A binder for this site on a Nudix hydrolase domain-containing protein from Bacillaceae faces a mixed chemical problem. Strands and loops present charged side chains, nonpolar patches and backbone groups close together, and any polar group that is taken out of water needs a new partner. Every structure and effect described here comes from computation, and none has been confirmed by experiment.

Target sequence: MDVKRFLKGLGDRKPAIMGSEHFSKFAVFLPLLKMNNEYHLLFEVRSMQLRHQPGEICFPGGRMEPDDRTAKETAMRETSEELGIPITSLSEVYPLDYVIPGFGKRIIYPYVGLIEQGTEIRPNPQEVETVFTVPLSYLQSVEPECYKINFKIAPEKNFPLHLIPGGKNYNWQIKQMDEYFYYYKDYVIWGLTASILKHFLDLTAKSAKEQDRFTE

Starting nanobody sequence: QVQLVETGGGLVQPGGSLRLSCTASGFPFSDYNLHWVRQAPGKGLEWLSSISGDGGLTSYADSVKGRFTISRDNAKNTLYLQMNSLQPDDTAVYFCARIRYGIPPLAAAYWGQGTQVTVSS

Predicted structure:
């Protein structure tokens, strides 16, 4: 191998997240609706019949398909399908920051946008149990409860502990993950959905502070 | 106080029909989704059906789809379950519930006392 030729070849390469070529790609949509002169954020309750996470709360969304040219197309297509609304009723659709949850081999592309006022929402009962909305002002006014999930590292049975300083007493770093909980009526929003929600609300708080600085 | 009271259970022959009722009080009935859940002898809770507050969205477990129909009368604060083509394995205590969504397993905010349905020849 010519080492210098190899090194120069790296100059033409775009870096990526290691292993990301095998990630499952998903998109979600944070739908805003204007109701009674204020905006509400819409959530889905997953069908009680689903094998995974029945009755849990999520944003509309799903896996990217080969025919989707962008994650934005995925977000809008899945929202249209799940809520039974025309794609044309979605407007002002903008990306939020990407999410790589836990140790999962997946990436989630969140989008936020508007559902046109007066749109009749007819959720698909095979995927959606029901939908609900929460005033954005309410969400901005509350602090979510925060709990920790601790992960312990458990090497497989034949892991060569004898090769590691300390052996079986090696001090594995404890991993923690924050879990946020939002409560509204009988709805409990937690997990990935709450994580995305909290990040969105943090962005709205930053924007409000910057707007106040410009109005002095 | 929130109260849910089920009525309409009883003994029925296989292939028969029953209509269960659940009368609610102590909360704004039309603001809440409501559910039917059953517990067969020695078994865990099985979710059967749900209906949205305005009645416009209904959902059913595969085990009862096509045989059971959920409905509500918001003027009377009453939830219904029409059960047709009953079979012996439908024998259970039937509950109406106001369920808290979002956390697994299902967490009911409030339950009724239940009504017994027995399907036997």
């Amino acid at each position: 191998m010519d080492v210098k030729r190899f090194l120069k070849g790296l100059g033409d390469r775009k870096p990526a997240i290691m292993g990301s070529e095998h990630f499952s790609k998903f998109a979600v949509f944070l739908p805003l609706l204007k109701m009674n002169n204020e905006y509400h954020l819409l959530f889905e309750v997953r069908s009680m019949q689903l094998r995974h996470q029945p009755g849990e709360i999520c944003f509309p969304g799903g896996r990217m398909e080969p025919d989707d040219r962008t994650a934005k197309e995925t977000a809008m297509r899945e929202t249209s399908e799940e809520l039974g609304i025309p794609i044309t009723s979605l407007s002002e659709v903008y990306p939020l920051d990407y999410v790589i949850p836990g140790f999962g081999k997946r990436i989630i592309y969140p989008y936020v946008g508007l559902i046109e006022q007066g749109t009749e929402i007819r959720p698909n009962p095979q995927e959606v149990e029901t939908v609900f909305t929460v005033p954005l002002s309410y969400l901005q006014s509350v602090e979510p409860e925060c709990y920790k999930i601790n992960f312990k590292i458990a090497p497989e049975k034949n892991f060569p502990l004898h090769l590691i300083p300390g052996g079986k007493n090696y001090n594995w770093q404890i991993k923690q993950m924050d879990e946020y909980f939002y409560y509204y009526k009988d709805y409990v929003i937690w997990g990935l959905t709450a994580s995305i929600l909290k990040h969105f609300l943090d962005l709205t708080a930053k924007s409000a502070k910057e707007q106040d600085r410009f109005t002095e | 106080q929130v109260q849910l009271v089920e009525t309409g259970g009883g003994l029925v022959q296989p292939g028969g029909s029953l209509r269960l009722s659940c009368t609610a009080s102590g909360f704004p009935f039309s603001d809440y989704n409501l559910h039917w859940v059953r517990q067969a002898p020695g078994k865990g809770l099985e979710w059967l059906s749900s209906i949205s507050g305005d009645g416009g969205l209904t959902s059913y477990a595969d085990s009862v789809k096509g045989r059971f129909t959920i409905s509500r009368d918001n003027a009377k604060n009453t939830l219904y379950l029409q059960m047709n083509s009953l079979q012996p394995d439908d024998t259970a205590v039937y509950f109406c519930a106001r369920i808290r969504y979002g956390i697994p397993p299902l967490a009911a905010a409030y339950w009724g006392q239940g009504t017994q349905v027995t399907v036997s020849s």

Numbering is sequential along each chain and follows no antibody scheme. Each round mutates the parent, the best nanobody so far.

## Round 1: Positions 50 and 98

The variant with S to Y at position 50 and R to Y at position 98 is expected to bind far more weakly than the parent. In the parent, S50 in CDR2 hydrogen-bonds to target E129, and R98 in CDR3 forms a salt bridge with target D186. The variant cannot be placed reliably on the target. Bulky, neutral rings may suit these carboxylates poorly, though neither mutation is tested alone.

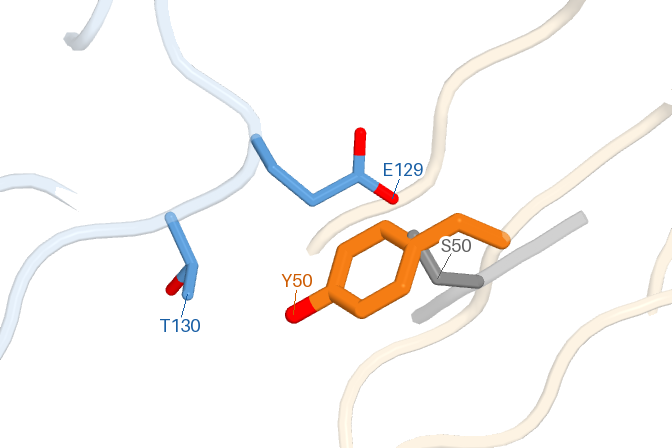
S to Y at position 50 is shown near target E129 and T130, with the old side chain gray, the new one orange and target residues blue. The close-ups each come from a single predicted structure, whose polar contacts are dashed; the text goes by what most predictions agree on, which may be fewer bonds.

## Round 2: Positions 33 and 57

The binder is changed by N to T at position 33 and L to M at position 57, and predicted binding is impaired. The parent's N33 in CDR1 grazes target T130 and Y187, while its L57 in CDR2 rests against T130. Flexible methionine might pack less securely, but the variant's placement is too uncertain to tell.

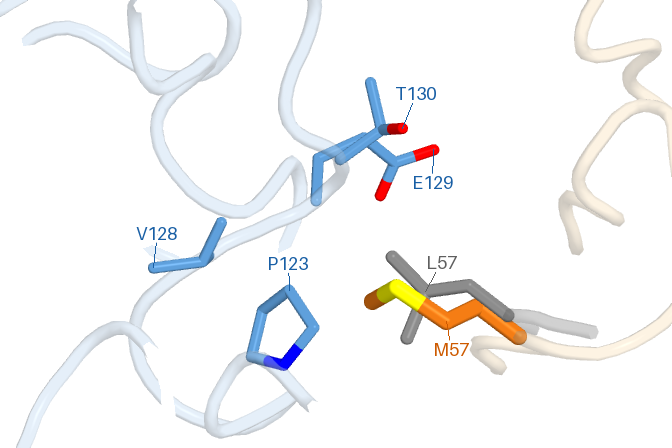
L to M at position 57 is shown with target P123, V128, E129 and T130.

## Round 3: Positions 101 and 102

Versus the parent, the variant with Y to I at position 101 and G to A at position 102 is predicted to be much the weaker binder. These CDR3 residues bond through their backbone, Y101 to target D186 and V188, and G102 to target G55 and W190. No dependable complex emerges for the variant. Isoleucine's branching near the backbone or alanine's added methyl could disturb this pairing.

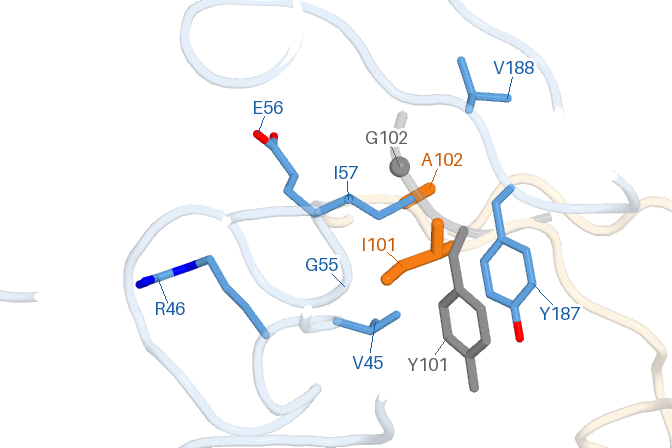
Y to I at position 101 and G to A at position 102 are overlaid on the parent's pose, near target V45, G55, Y187 and V188.

## Round 4: Positions 32 and 98

With Y to W at position 32 and R to K at position 98, binding is expected to be weaker than the parent's. Both original residues meet target D186, Y32 by packing and R98 by charge pairing, and the variant's position is unresolved. Lysine keeps the charge, so the loss may reflect arginine's shape, tryptophan's bulk or both.

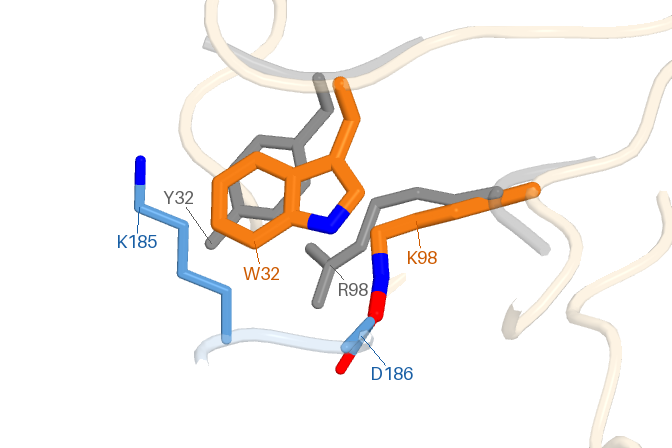
Y to W at position 32 and R to K at position 98 appear beside target K185 and D186.

## Round 5: Position 101

The mutation is Y to L at position 101, and predicted binding is enhanced. Leucine keeps the backbone bonds to target D186 and V188 and the packing against Y187, but gives up tyrosine's contacts with target V45 and E129, including a hydrogen bond to the latter. Elsewhere, binder Y32 now meets target K185, and binder N33 hydrogen-bonds to target Y187. The smaller side chain may let CDR1 settle closer. This variant becomes the parent.

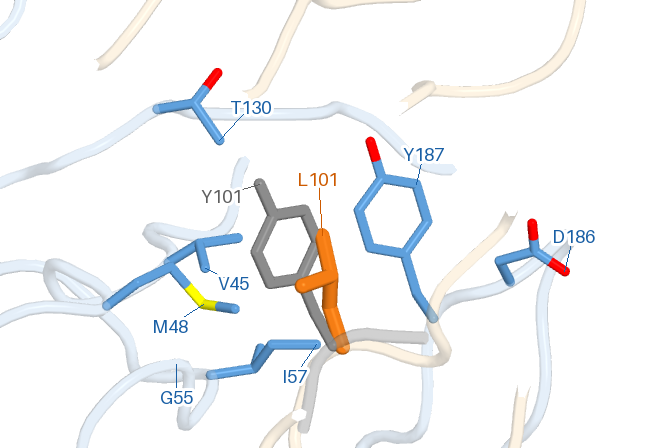
Y to L at position 101 is shown among target V45, I57, D186 and Y187.

## Round 6: Position 99

Against the parent, the variant with I to N at position 99 is modelled as a far weaker binder. Binder I99 only brushes target D186, so its contacts do not explain why the variant lacks a credible bound arrangement. The nonpolar side chain may instead support the shape of CDR3.

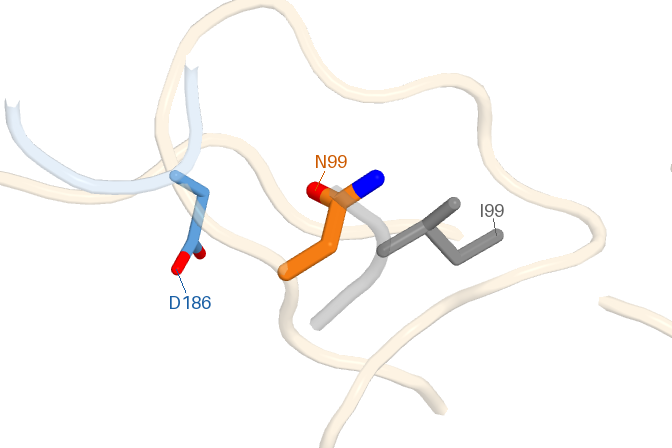
I to N at position 99 is overlaid on the parent's pose beside target D186.

## Round 7: Positions 31 and 103

The variant carrying D to Y at position 31 and I to L at position 103 is predicted to show much weaker binding. In the parent, D31 lightly touches target K185, and I103 lies against target V188. The new contacts cannot be established. Altered branching could spoil the nonpolar fit, but exchanging a charge for a ring in CDR1 could equally be responsible.

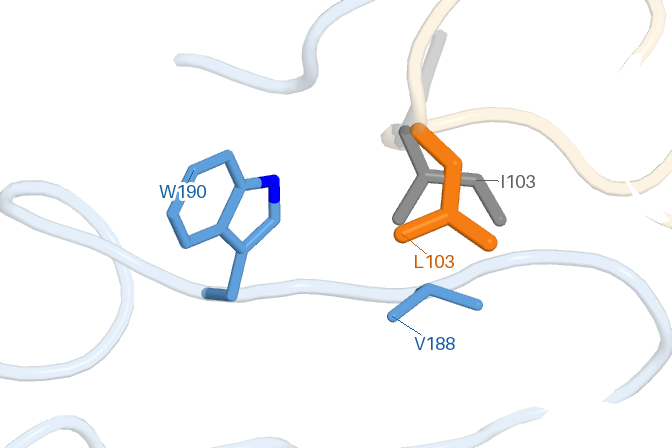
I to L at position 103 is shown with target V188 and W190.

## Round 8: Positions 99 and 102

The binder receives I to R at position 99 and G to L at position 102, and a large predicted impairment follows. The variant has no trustworthy placement. Leucine may crowd the close approach that lets glycine bond to target G55 and W190, while arginine puts a charge at a previously nonpolar position bordering target D186.

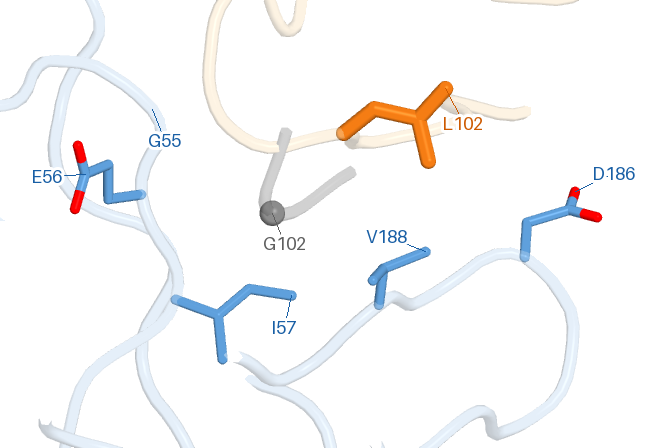
G to L at position 102 is shown among target G55, E56, I57, D186 and V188.

## Round 9: Positions 108 and 109

Versus the parent, the variant with A to P at position 108 and A to L at position 109 is predicted to be the stronger binder. Neither CDR3 alanine makes lasting contact with the target, and nor does the proline. Binder L109, however, reaches target D186, R98 adds packing on that same residue, and binder I103 gains target W190. Leucine may extend the interface while proline stiffens the loop, but their shares cannot be separated. Both are carried forward.

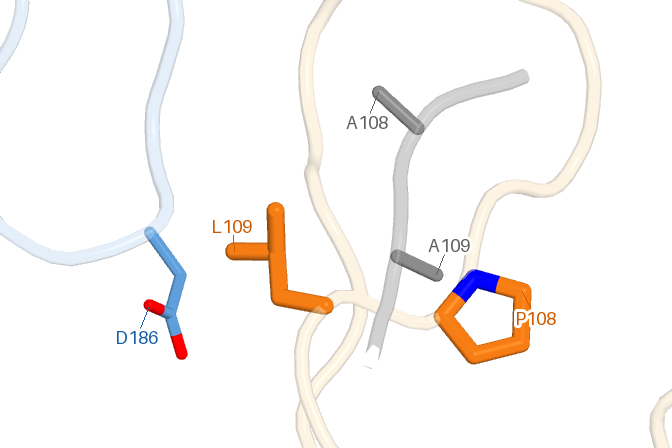
A to P at position 108 and A to L at position 109 appear with target D186.

## Round 10: Positions 99 and 101

With I to L at position 99 and L to Y at position 101, the variant is expected to bind more weakly than the parent. Position 99 still only skims target D186. Tyrosine retains the backbone bonds and regains target V45, while binder P104 gains packing against target E56 and framework W47 loses target M48. This exchange suggests a less favorable seating of the nanobody.

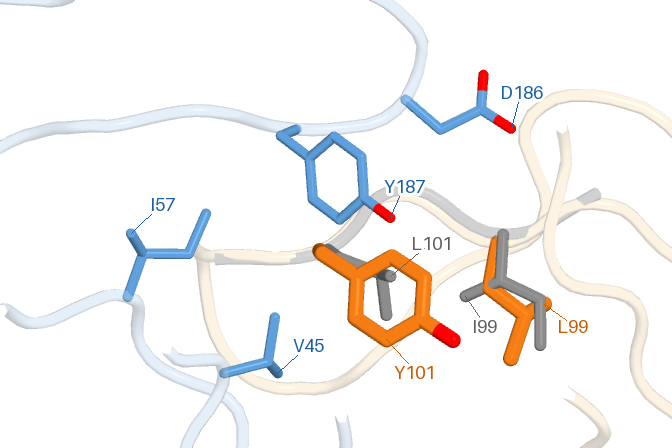
I to L at position 99 and L to Y at position 101 appear with target V45, I57, D186 and Y187.

## Round 11: Positions 53 and 107

The binder is changed by G to P at position 53 and A to V at position 107, and computed binding improves. Neither position touches the target consistently, before or after, so contacts offer no explanation. The more restricted residues might help hold CDR2 and CDR3 in their bound shapes. Both mutations join the parent.

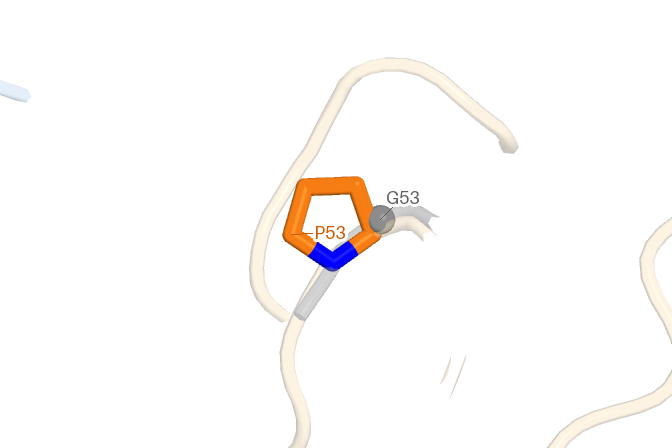
G to P at position 53 is shown, with no target residue near enough to draw.

## Round 12: Positions 52 and 104

Compared with the parent, the variant with S to N at position 52 and P to G at position 104 is predicted to be about as good a binder. Position 52 grazes target T130 with either side chain, and position 104 trades a faint contact with target E56 for one with P54. Such marginal contacts apparently leave room for variation. The parent is retained.

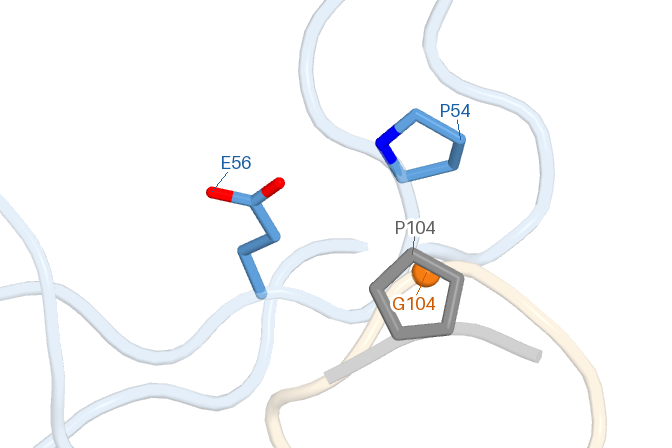
P to G at position 104 is shown beside target P54 and E56.

## Round 13: Positions 32 and 103

The variant with Y to H at position 32 and I to Y at position 103 is expected to show weaker binding than the parent. Histidine replaces packing against target K185 and D186 with a hydrogen bond to D186. The new tyrosine keeps target V188 and W190 and also reaches F181. The lost CDR1 packing, or the cost of accommodating a ring at 103, may outweigh these additions.

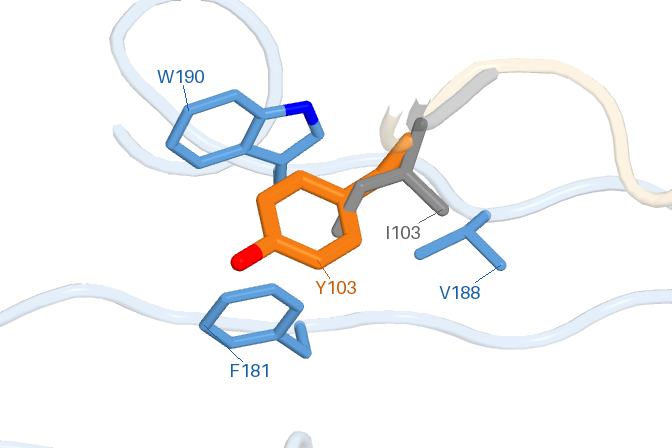
I to Y at position 103 is shown with target F181, V188 and W190.

## Round 14: Position 101

The sole mutation is L to Y at position 101, and predicted binding is greatly impaired. Tyrosine preserves the backbone bonds and the packing on target Y187 and adds target V45, but binder I103 loses target W190. With rounds 5 and 10, this suggests that the larger ring gains its own contacts at the expense of other binder residues.

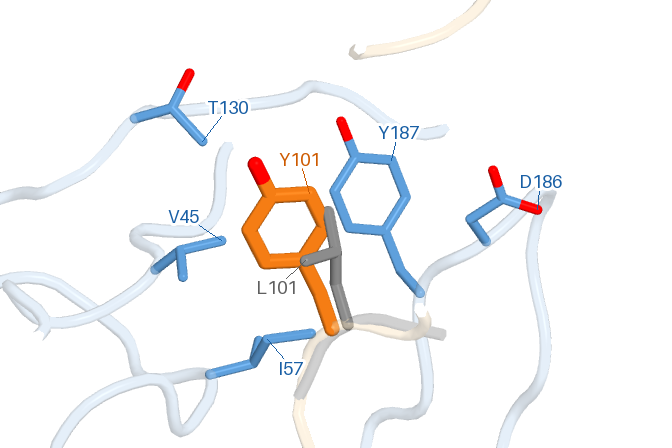
L to Y at position 101 is shown among target V45, I57, T130, D186 and Y187.

## Round 15: Positions 102 and 104

Versus the parent, the variant with G to Q at position 102 and P to H at position 104 is modelled as a much weaker binder. Its bound geometry is uncertain. The parent's G102 bonds to target G55 and W190, whereas its P104 scarcely meets target E56. Losing glycine is the likelier cause, since every variant lacking it fares badly, although each carries a second mutation.

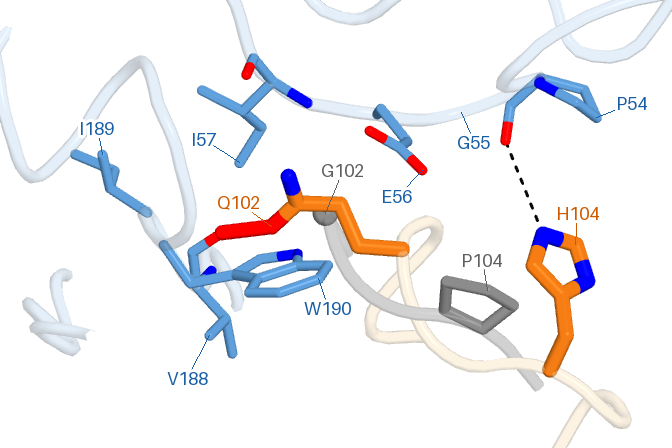
G to Q at position 102 and P to H at position 104 appear near target P54, G55, E56 and W190.

## The resulting design

The best design is the one from round 11, predicted to bind far better than the start, with moderate confidence in its modelled interface. It carries G to P at position 53, Y to L at 101, A to V at 107, A to P at 108 and A to L at 109.

Final sequence: QVQLVETGGGLVQPGGSLRLSCTASGFPFSDYNLHWVRQAPGKGLEWLSSISPDGGLTSYADSVKGRFTISRDNAKNTLYLQMNSLQPDDTAVYFCARIRLGIPPLVPLYWGQGTQVTVSS

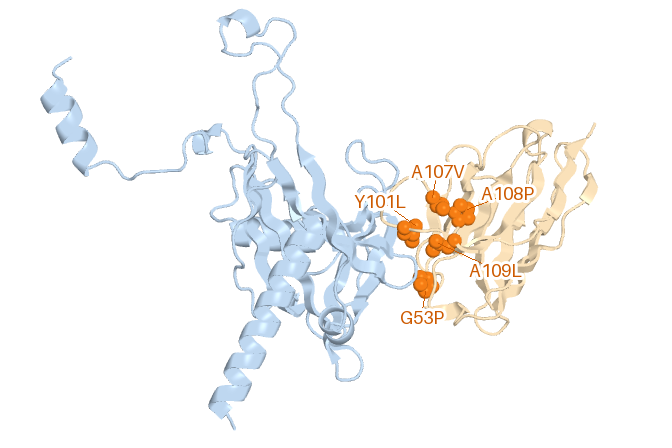
The whole final complex shows the target in pale blue and the binder in pale orange, with side chains that differ from the start as orange spheres.

The predictions favor a CDR3 whose backbone bonds to target G55, D186, V188 and W190. Within it, they prefer leucine at 101 against target Y187, glycine at 102, and nonpolar isoleucine at 103 against target V188 and W190. Around target D186, the favored binder places aromatic Y32, positively charged R98 and aliphatic L109. Binder N33 and S59 supply hydrogen bonds to target Y187 and E129, respectively, and binder L57 covers target P123 and T130.

The predictions also favor keeping binder I99, along with the paired mutations that introduce P53, V107 and P108, despite little or no target contact at those positions. They argue most directly against tyrosine at 101 and asparagine at 99. On the evidence of paired mutations only, they also discourage any side chain at 102 and the replacement of binder Y32, R98 or I103.